Designing a minibinder for a Sulfurimonas nucleotidyltransferase family protein

The binder covered a surface of the target that ran from a loop bearing a tryptophan, along a largely nonpolar helix face, to a tyrosine surrounded by acidic residues. The target was a nucleotidyltransferase family protein from Sulfurimonas sp., possibly a single domain of it, and the binder was a helical miniprotein of 94 residues. All structures and outcomes here were predicted computationally, and none has been tested experimentally.

Target sequence: MKNRKYGSTKNLSLAELKNKIDSLSYIKTAFLFGSRASGETHAKSDYDFAFEMEKLPEEHWGMQAKAWMDVCDVLGVKEYDVDIIDLSSADSYLKRAIAQNYILLKGDKSDISQLLG

Starting binder sequence: SLPPTKEQEQLIEEAESILEANANKSPEIRKEALLEVVEILKKNGVIIKSESIQSLINLIEKGENVTEPVIIIVRFIIKQQRKREEELLELLLQ

Co-folded model of the target and the binder:
Amino acid sequence: MKNRKYGSTKNLSLAELKNKIDSLSYIKTAFLFGSRASGETHAKSDYDFAFEMEKLPEEHWGMQAKAWMDVCDVLGVKEYDVDIIDLSSADSYLKRAIAQNYILLKGDKSDISQLLG
Amino acid sequence: SLPPTKEQEQLIEEAESILEANANKSPEIRKEALLEVVEILKKNGVIIKSESIQSLINLIEKGENVTEPVIIIVRFIIKQQRKREEELLELLLQ
Repeated sequence: MKNRKYGSTKNLSLAELKNKIDSLSYIKTAFLFGSRASGETHAKSDYDFAFEMEKLPEEHWGMQAKAWMDVCDVLGVKEYDVDIIDLSSADSYLKRAIAQNYILLKGDKSDISQLLG
Repeated sequence: SLPPTKEQEQLIEEAESILEANANKSPEIRKEALLEVVEILKKNGVIIKSESIQSLINLIEKGENVTEPVIIIVRFIIKQQRKREEELLELLLQ
């Protein structure tokens, strides 16, 4: 079993985040939101991501949990410092909160209103 | 956010141990081990969705090892619980 915990929370640059998330081909659209999108970033801030994901047949047991583990692995951050929102099941209140302040990491700007509307 | 408690880490280890102890046995025994783990988790407040349980059973029927998927699911559920606890604490402390 691979150890998913690291000794400290890393502060990754926006370019690094985009590069790492891009390596996960089943993630179609990715938003960063929360404190790290607002510019109030400190050593213990969580990474809050919201994803539109392609469904993988062999991973139907838990795409959100799978994405969470894969993101922790590619970013090299502690598993409890990463939050994943699956946009396909997010309610309108949560989508509206994300729409107030986000950074688009992956995907097409033309899809934003549909994904967060 | 908050890491798993010692009790939660022990629960994860117990689940992993049961699944690994039976990983090379017949599909019927591996399904029994999965259902035993599901009940242990439920008694400790970790509820795996029925759709996920059925998907794991299907993987067992196909001859696939389910230990890693189960542990990923359990860690994710615990992480969500710890996040809600942290949010409640922050609200109470204002």

At the start, the target's W61 was enclosed by S52, S55 and L56 from the binder's third helix and P69, I72 and I73 from its fourth. Further along the fourth helix, binder F76 lay across target Q64, A65 and W68, while R75, K79 and K83 formed salt bridges with target E79 or D83. The binder's N-terminal loop held target D46 and Y80. Every substitution below was made in the binder, on the best design so far.

Trial 1. Changing P to W at position 69 made the modelled interaction much weaker. This fourth-helix proline had rested against target W61, and the tryptophan reached target G62 and K66 as well. However, binder S52 lost its hydrogen bond to the W61 backbone, I72 came off W61, and K79 stopped packing against target D83. The large ring probably crowded a site that was already filled, and the substitution was dropped.

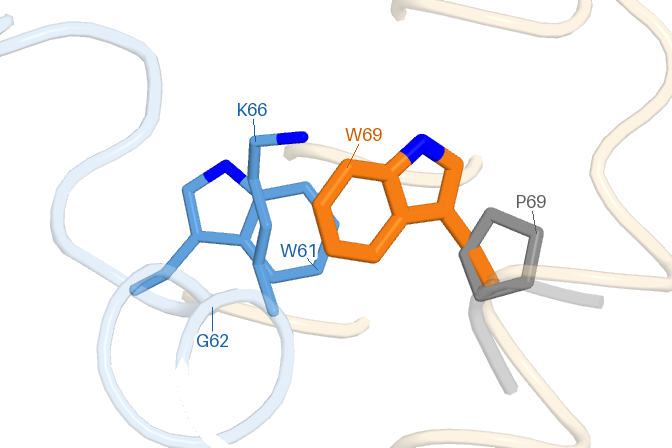
P to W at position 69 with target W61, G62 and K66, showing the old side chain in gray, the new in orange and target residues in blue. Only one of the repeated predictions is pictured each time, with dashes for its possible hydrogen bonds; some don't hold up in repeat predictions, and the text doesn't count them.

Trial 2. With S to A at position 55, the modelled interaction was essentially unchanged. Alanine lay against target H60 and W61 just as serine had, which suggested that this third-helix position had little need of a hydroxyl. The starting design remained the best so far.

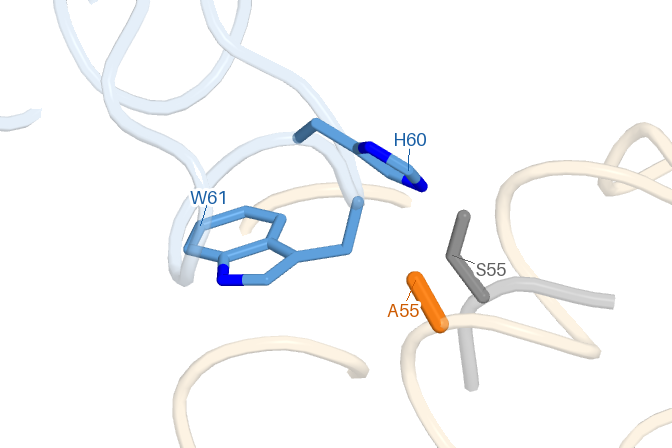
S to A at position 55, beside target H60 and W61.

Trial 3. The substitution E to Q at position 68 left the modelled interaction about as strong as before and was not kept. Neither residue at this fourth-helix position made steady contact with the target, so removing the negative charge presumably had little to act on.

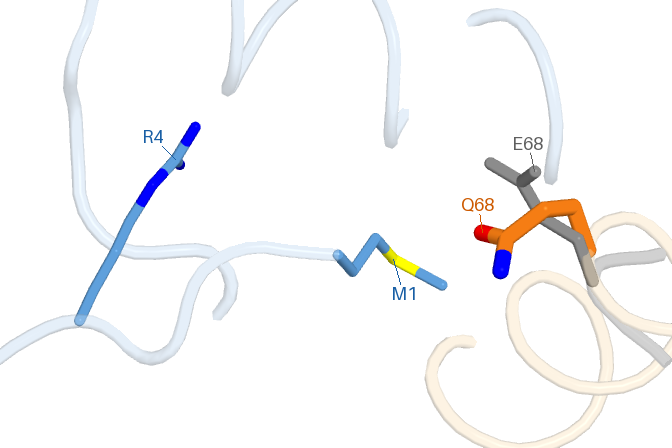
E to Q at position 68, drawn with target M1 and R4.

Trial 4. L to W at position 2 and K to E at position 83 together weakened the modelled interaction. In the N-terminal loop, tryptophan only grazed target Y80, as leucine had. On the fourth helix, the salt bridge to target D83 gave way to a glutamate close to target D46 and D83, and binder K79 no longer packed against D83. Charge repulsion was the likelier cause, although the pair was not separated. Both were discarded.

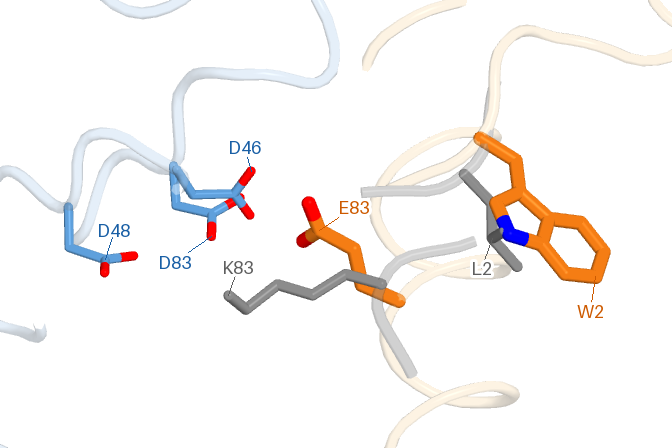
K to E at position 83 and L to W at position 2, with target D46, D48 and D83.

Trial 5. The modelled interaction was weaker with P to G at position 3 and P to I at position 69, and neither was retained. Proline 3 had packed against target Y80, which glycine scarcely reached, while isoleucine 69 kept the contact with target W61. Proline offers an aromatic ring a nonpolar surface and also restricts the backbone, so either replacement could have cost some rigidity.

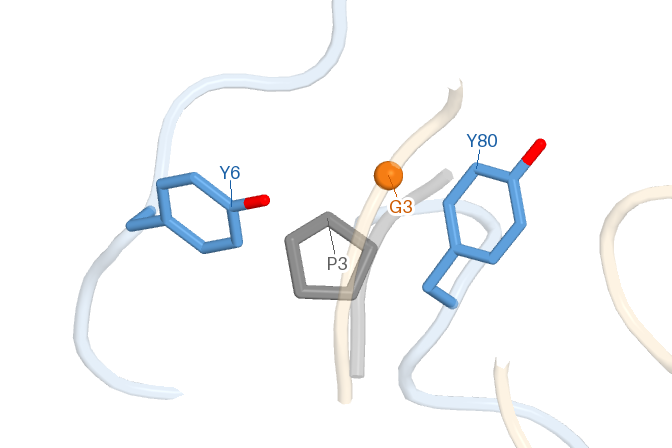
P to G at position 3, with target Y6 and Y80.

Trial 6. Combining P to D at position 4 with S to T at position 52 weakened the modelled interaction greatly. Proline 4 had brushed target Y80, and serine 52 had touched target W61 and hydrogen bonded to its backbone. The variant could not be placed reliably on the target, so there were no new contacts to explain the result. An added acid near an acidic surface and a branched residue beside W61 were both plausible liabilities, and the pair was set aside.

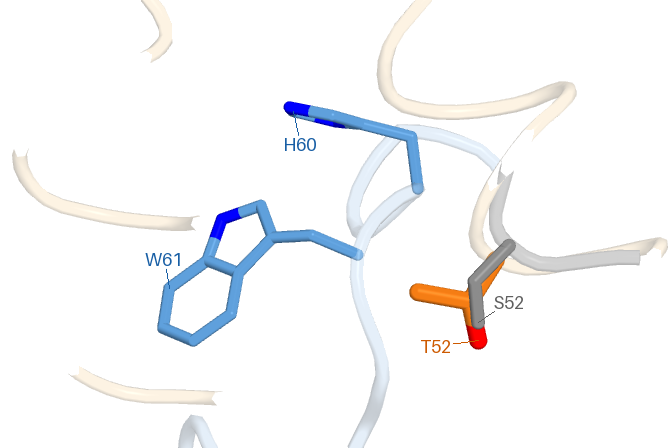
S to T at position 52, near target H60 and W61.

Trial 7. Changing K to H at position 79 made the modelled interaction stronger, and this became the best design so far. Like lysine, histidine packed against target W68 and Y80 and hydrogen bonded to the backbone of target V82. A hydrogen bond to target D83 replaced the salt bridge and packing there. A compact, polar ring may have suited this junction of aromatic and acidic residues by providing the polar contacts with less flexibility than lysine.

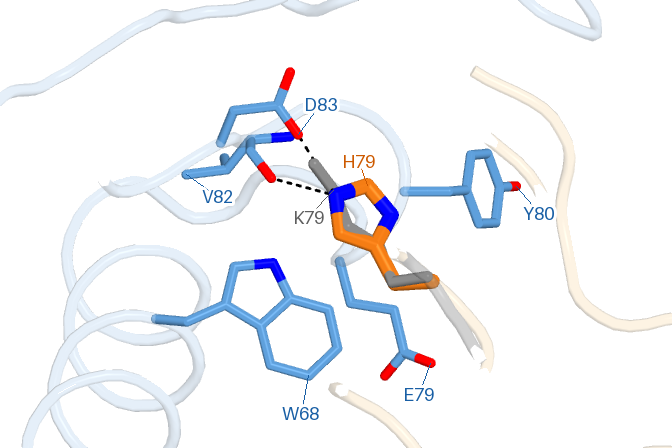
K to H at position 79, among target W68, E79, Y80, V82 and D83.

Trial 8. P to A at position 4 and S to F at position 52 gave a weaker modelled interaction and were not carried forward. Alanine lost the proline's light contact with target E79 and Y80. Phenylalanine touched target W61 and G62 but could not make the serine's hydrogen bond, and binder S55 and L56 both came away from W61. Its bulk may have pushed the third helix back, though the loop substitution could also have contributed.

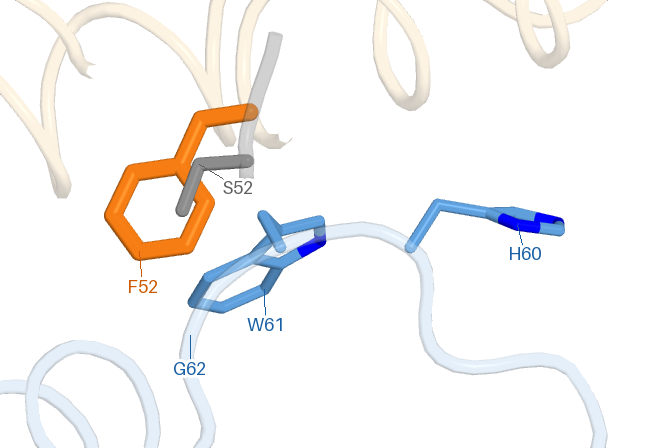
S to F at position 52, with target H60, W61 and G62.

Trial 9. The modelled interaction became far weaker with P to V at position 3 and P to A at position 4. Neither new residue held a steady target contact, so the packing on target Y80 disappeared. Binder S1 also lost its backbone hydrogen bonds to target D46 and Y80, and a new salt bridge from binder K83 to D46 did not compensate. The prolines, which stayed in the design, probably held the N-terminus in a shape suited to those bonds.

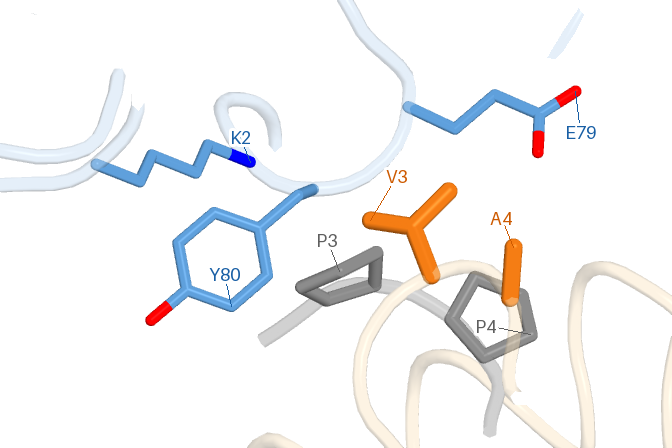
P to V at position 3 and P to A at position 4, with target K2, E79 and Y80.

Trial 10. Pairing S to V at position 52 with L to M at position 59 weakened the modelled interaction, and both were dropped. Methionine packed against target W61, which leucine had only skimmed from the third helix. Valine still touched W61 but had no hydroxyl for its backbone. As in trial 8, losing that hydrogen bond accompanied a decline, though position 52 was not changed alone in either case.

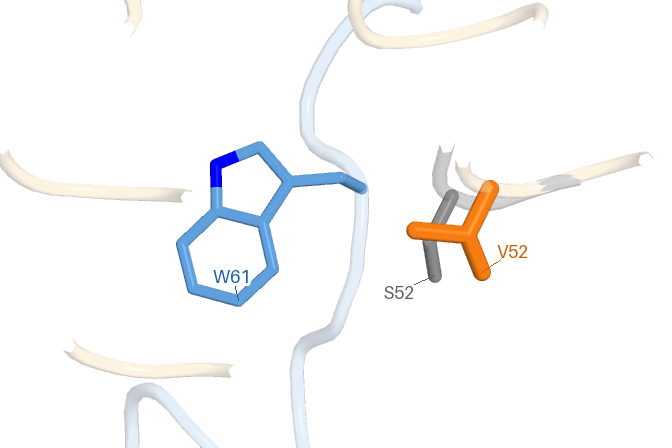
S to V at position 52, next to target W61.

Trial 11. On its own, F to M at position 76 made the modelled interaction much weaker. Methionine met the same target residues, Q64, A65 and W68, but binder I72 left target W61 and H79 lost its hydrogen bond to target D83. Binder S55 gained a hydrogen bond to target H60. The flat, rigid phenylalanine ring apparently seated the fourth helix better than a flexible chain did, and it was retained.

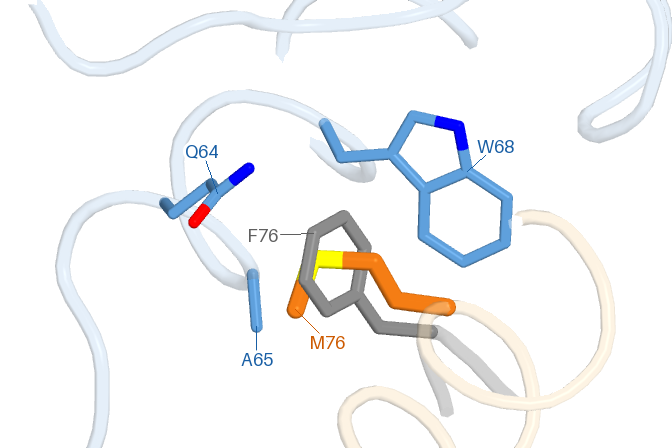
F to M at position 76, with target Q64, A65 and W68.

Trial 12. A much weaker modelled interaction followed P to M at position 69 and H to Y at position 79, so neither was adopted. Methionine stayed on target W61. Tyrosine kept the contacts with target W68 and Y80 and the hydrogen bond to the V82 backbone, but it packed against V82 and D83 without hydrogen bonding to D83. That missing bond may have mattered, although the earlier variants lacking proline 69 had also declined.

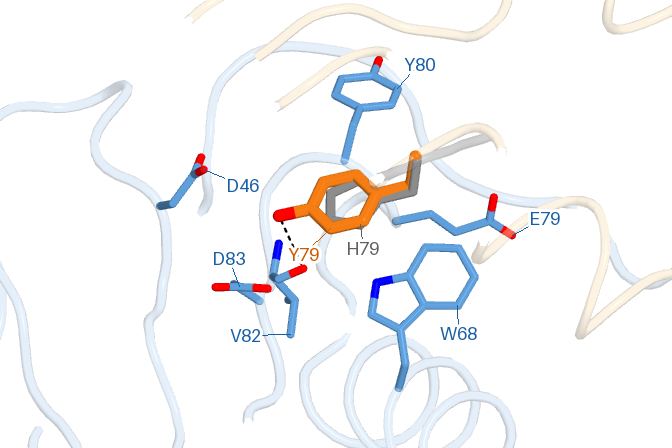
H to Y at position 79, with target D46, W68, E79, Y80, V82 and D83.

Trial 13. I to M at position 73 and F to R at position 76 weakened the modelled interaction sharply and were discarded. The original residues had covered target W61 and the neighboring helix face, whereas the variant had no dependable placement on the target. Putting a charged, flexible arginine on that largely nonpolar face was the likelier problem, given trial 11, but the methionine's share was unknown.

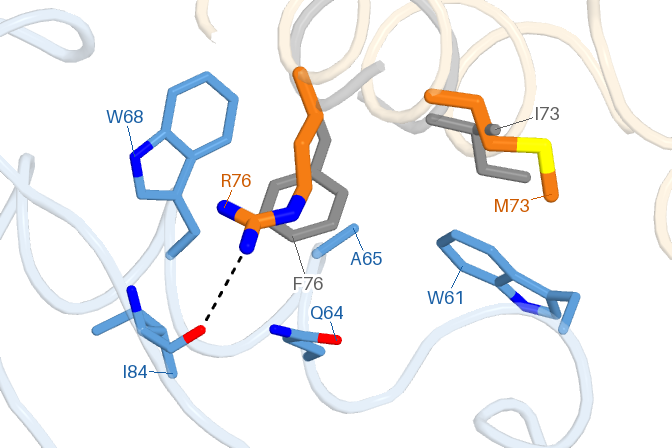
F to R at position 76 and I to M at position 73, with target W61, Q64, A65, W68 and I84.

Trial 14. With S to E at position 1 and L to F at position 2, the modelled interaction got weaker. The serine's hydrogen bonds to target D46 and Y80 vanished, and the glutamate sat near the like charge of target D81. Phenylalanine remained at the fringe of Y80. Binder R75 gained contact with target M69, and K83 gained a salt bridge to D46, but these seemingly did not offset the loosened terminus. Neither substitution was kept.

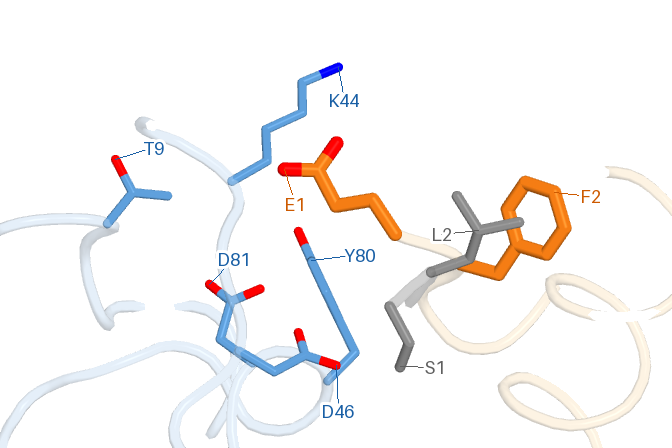
S to E at position 1 and L to F at position 2, with target T9, K44, D46, Y80 and D81.

Trial 15. Introducing S to E at position 55 and L to F at position 59 left the modelled interaction far weaker. Phenylalanine packed against target W61, but glutamate touched only target H60, and binder L56 also lost W61. The larger side chains may have disturbed the close fit of the third helix, and both were dropped.

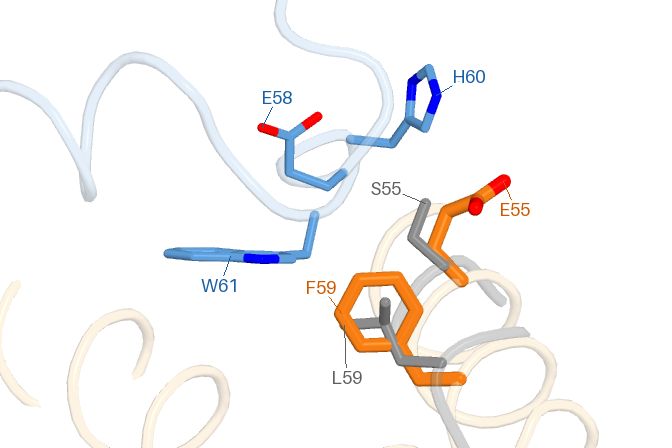
S to E at position 55 and L to F at position 59, with target E58, H60 and W61.

Trial 16. The modelled interaction weakened greatly with L to N at position 56 and H to F at position 79. The polar asparagine left target W61 and barely reached H60. Phenylalanine packed against target W68, Y80, V82 and D83 but could form neither of the histidine's hydrogen bonds. Binder S1 lost its backbone pairing with Y80, while K83 gained a salt bridge to target D46. Either substitution could have explained the decline, and neither was carried forward.

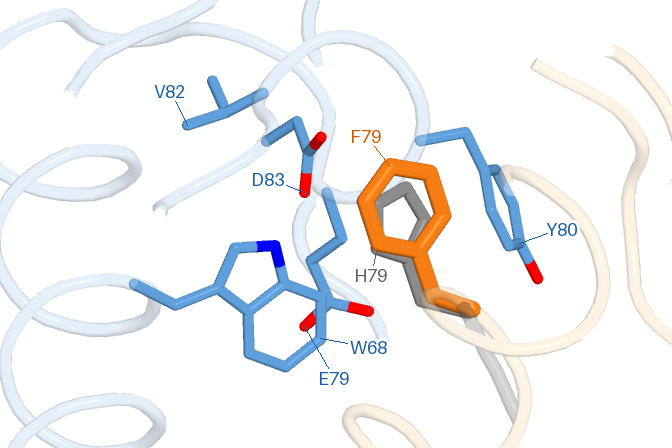
H to F at position 79, with target W68, E79, Y80, V82 and D83.

Trial 17. S to A at position 55 and R to K at position 75 made the modelled interaction stronger, and both were kept. Alanine again lay against target H60 and W61, and lysine preserved the arginine's packing on target W68 and salt bridge to target E79. The contacts therefore did not explain the gain. Alanine alone had made little difference in trial 2, which hinted at the lysine, but that comparison predated histidine 79.

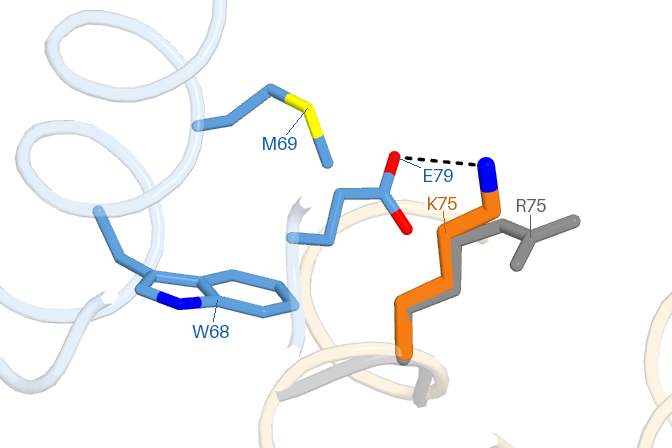
R to K at position 75, with target W68, M69 and E79.

The best design overall came from trial 17 and carried S to A at position 55, R to K at position 75 and K to H at position 79. Its modelled interaction was much stronger than that of the starting design, and its interface was predicted with confidence.

Final binder sequence: SLPPTKEQEQLIEEAESILEANANKSPEIRKEALLEVVEILKKNGVIIKSESIQALINLIEKGENVTEPVIIIVKFIIHQQRKREEELLELLLQ

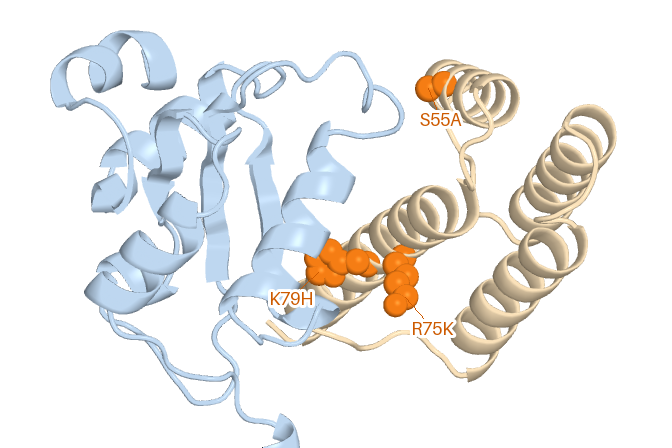
The final complex, with the target in pale blue, the binder in pale orange and side chains that differ from the start as orange spheres.

Around target W61, the predictions favored a close-fitting enclosure: serine at binder position 52 to hydrogen bond to the backbone, a small residue at 55, and nonpolar L56, P69, I72 and I73. Added bulk there accompanied weaker modelled interactions, even when it made new contacts. On the target's helix face, they favored the aromatic ring of binder F76.

At the acidic end, the predictions favored histidine at binder position 79, which combined ring packing with hydrogen bonds to target V82 and D83. They also favored positive side chains at 75 and 83, facing target E79 and target D48 and D83 respectively, and an N-terminus with S1, P3 and P4 intact against target D46 and Y80. Though much of the evidence came from paired substitutions, the changes to avoid appeared to be adding acids near the target's aspartates, removing those prolines, crowding W61, and trading a hydrogen bond for extra packing.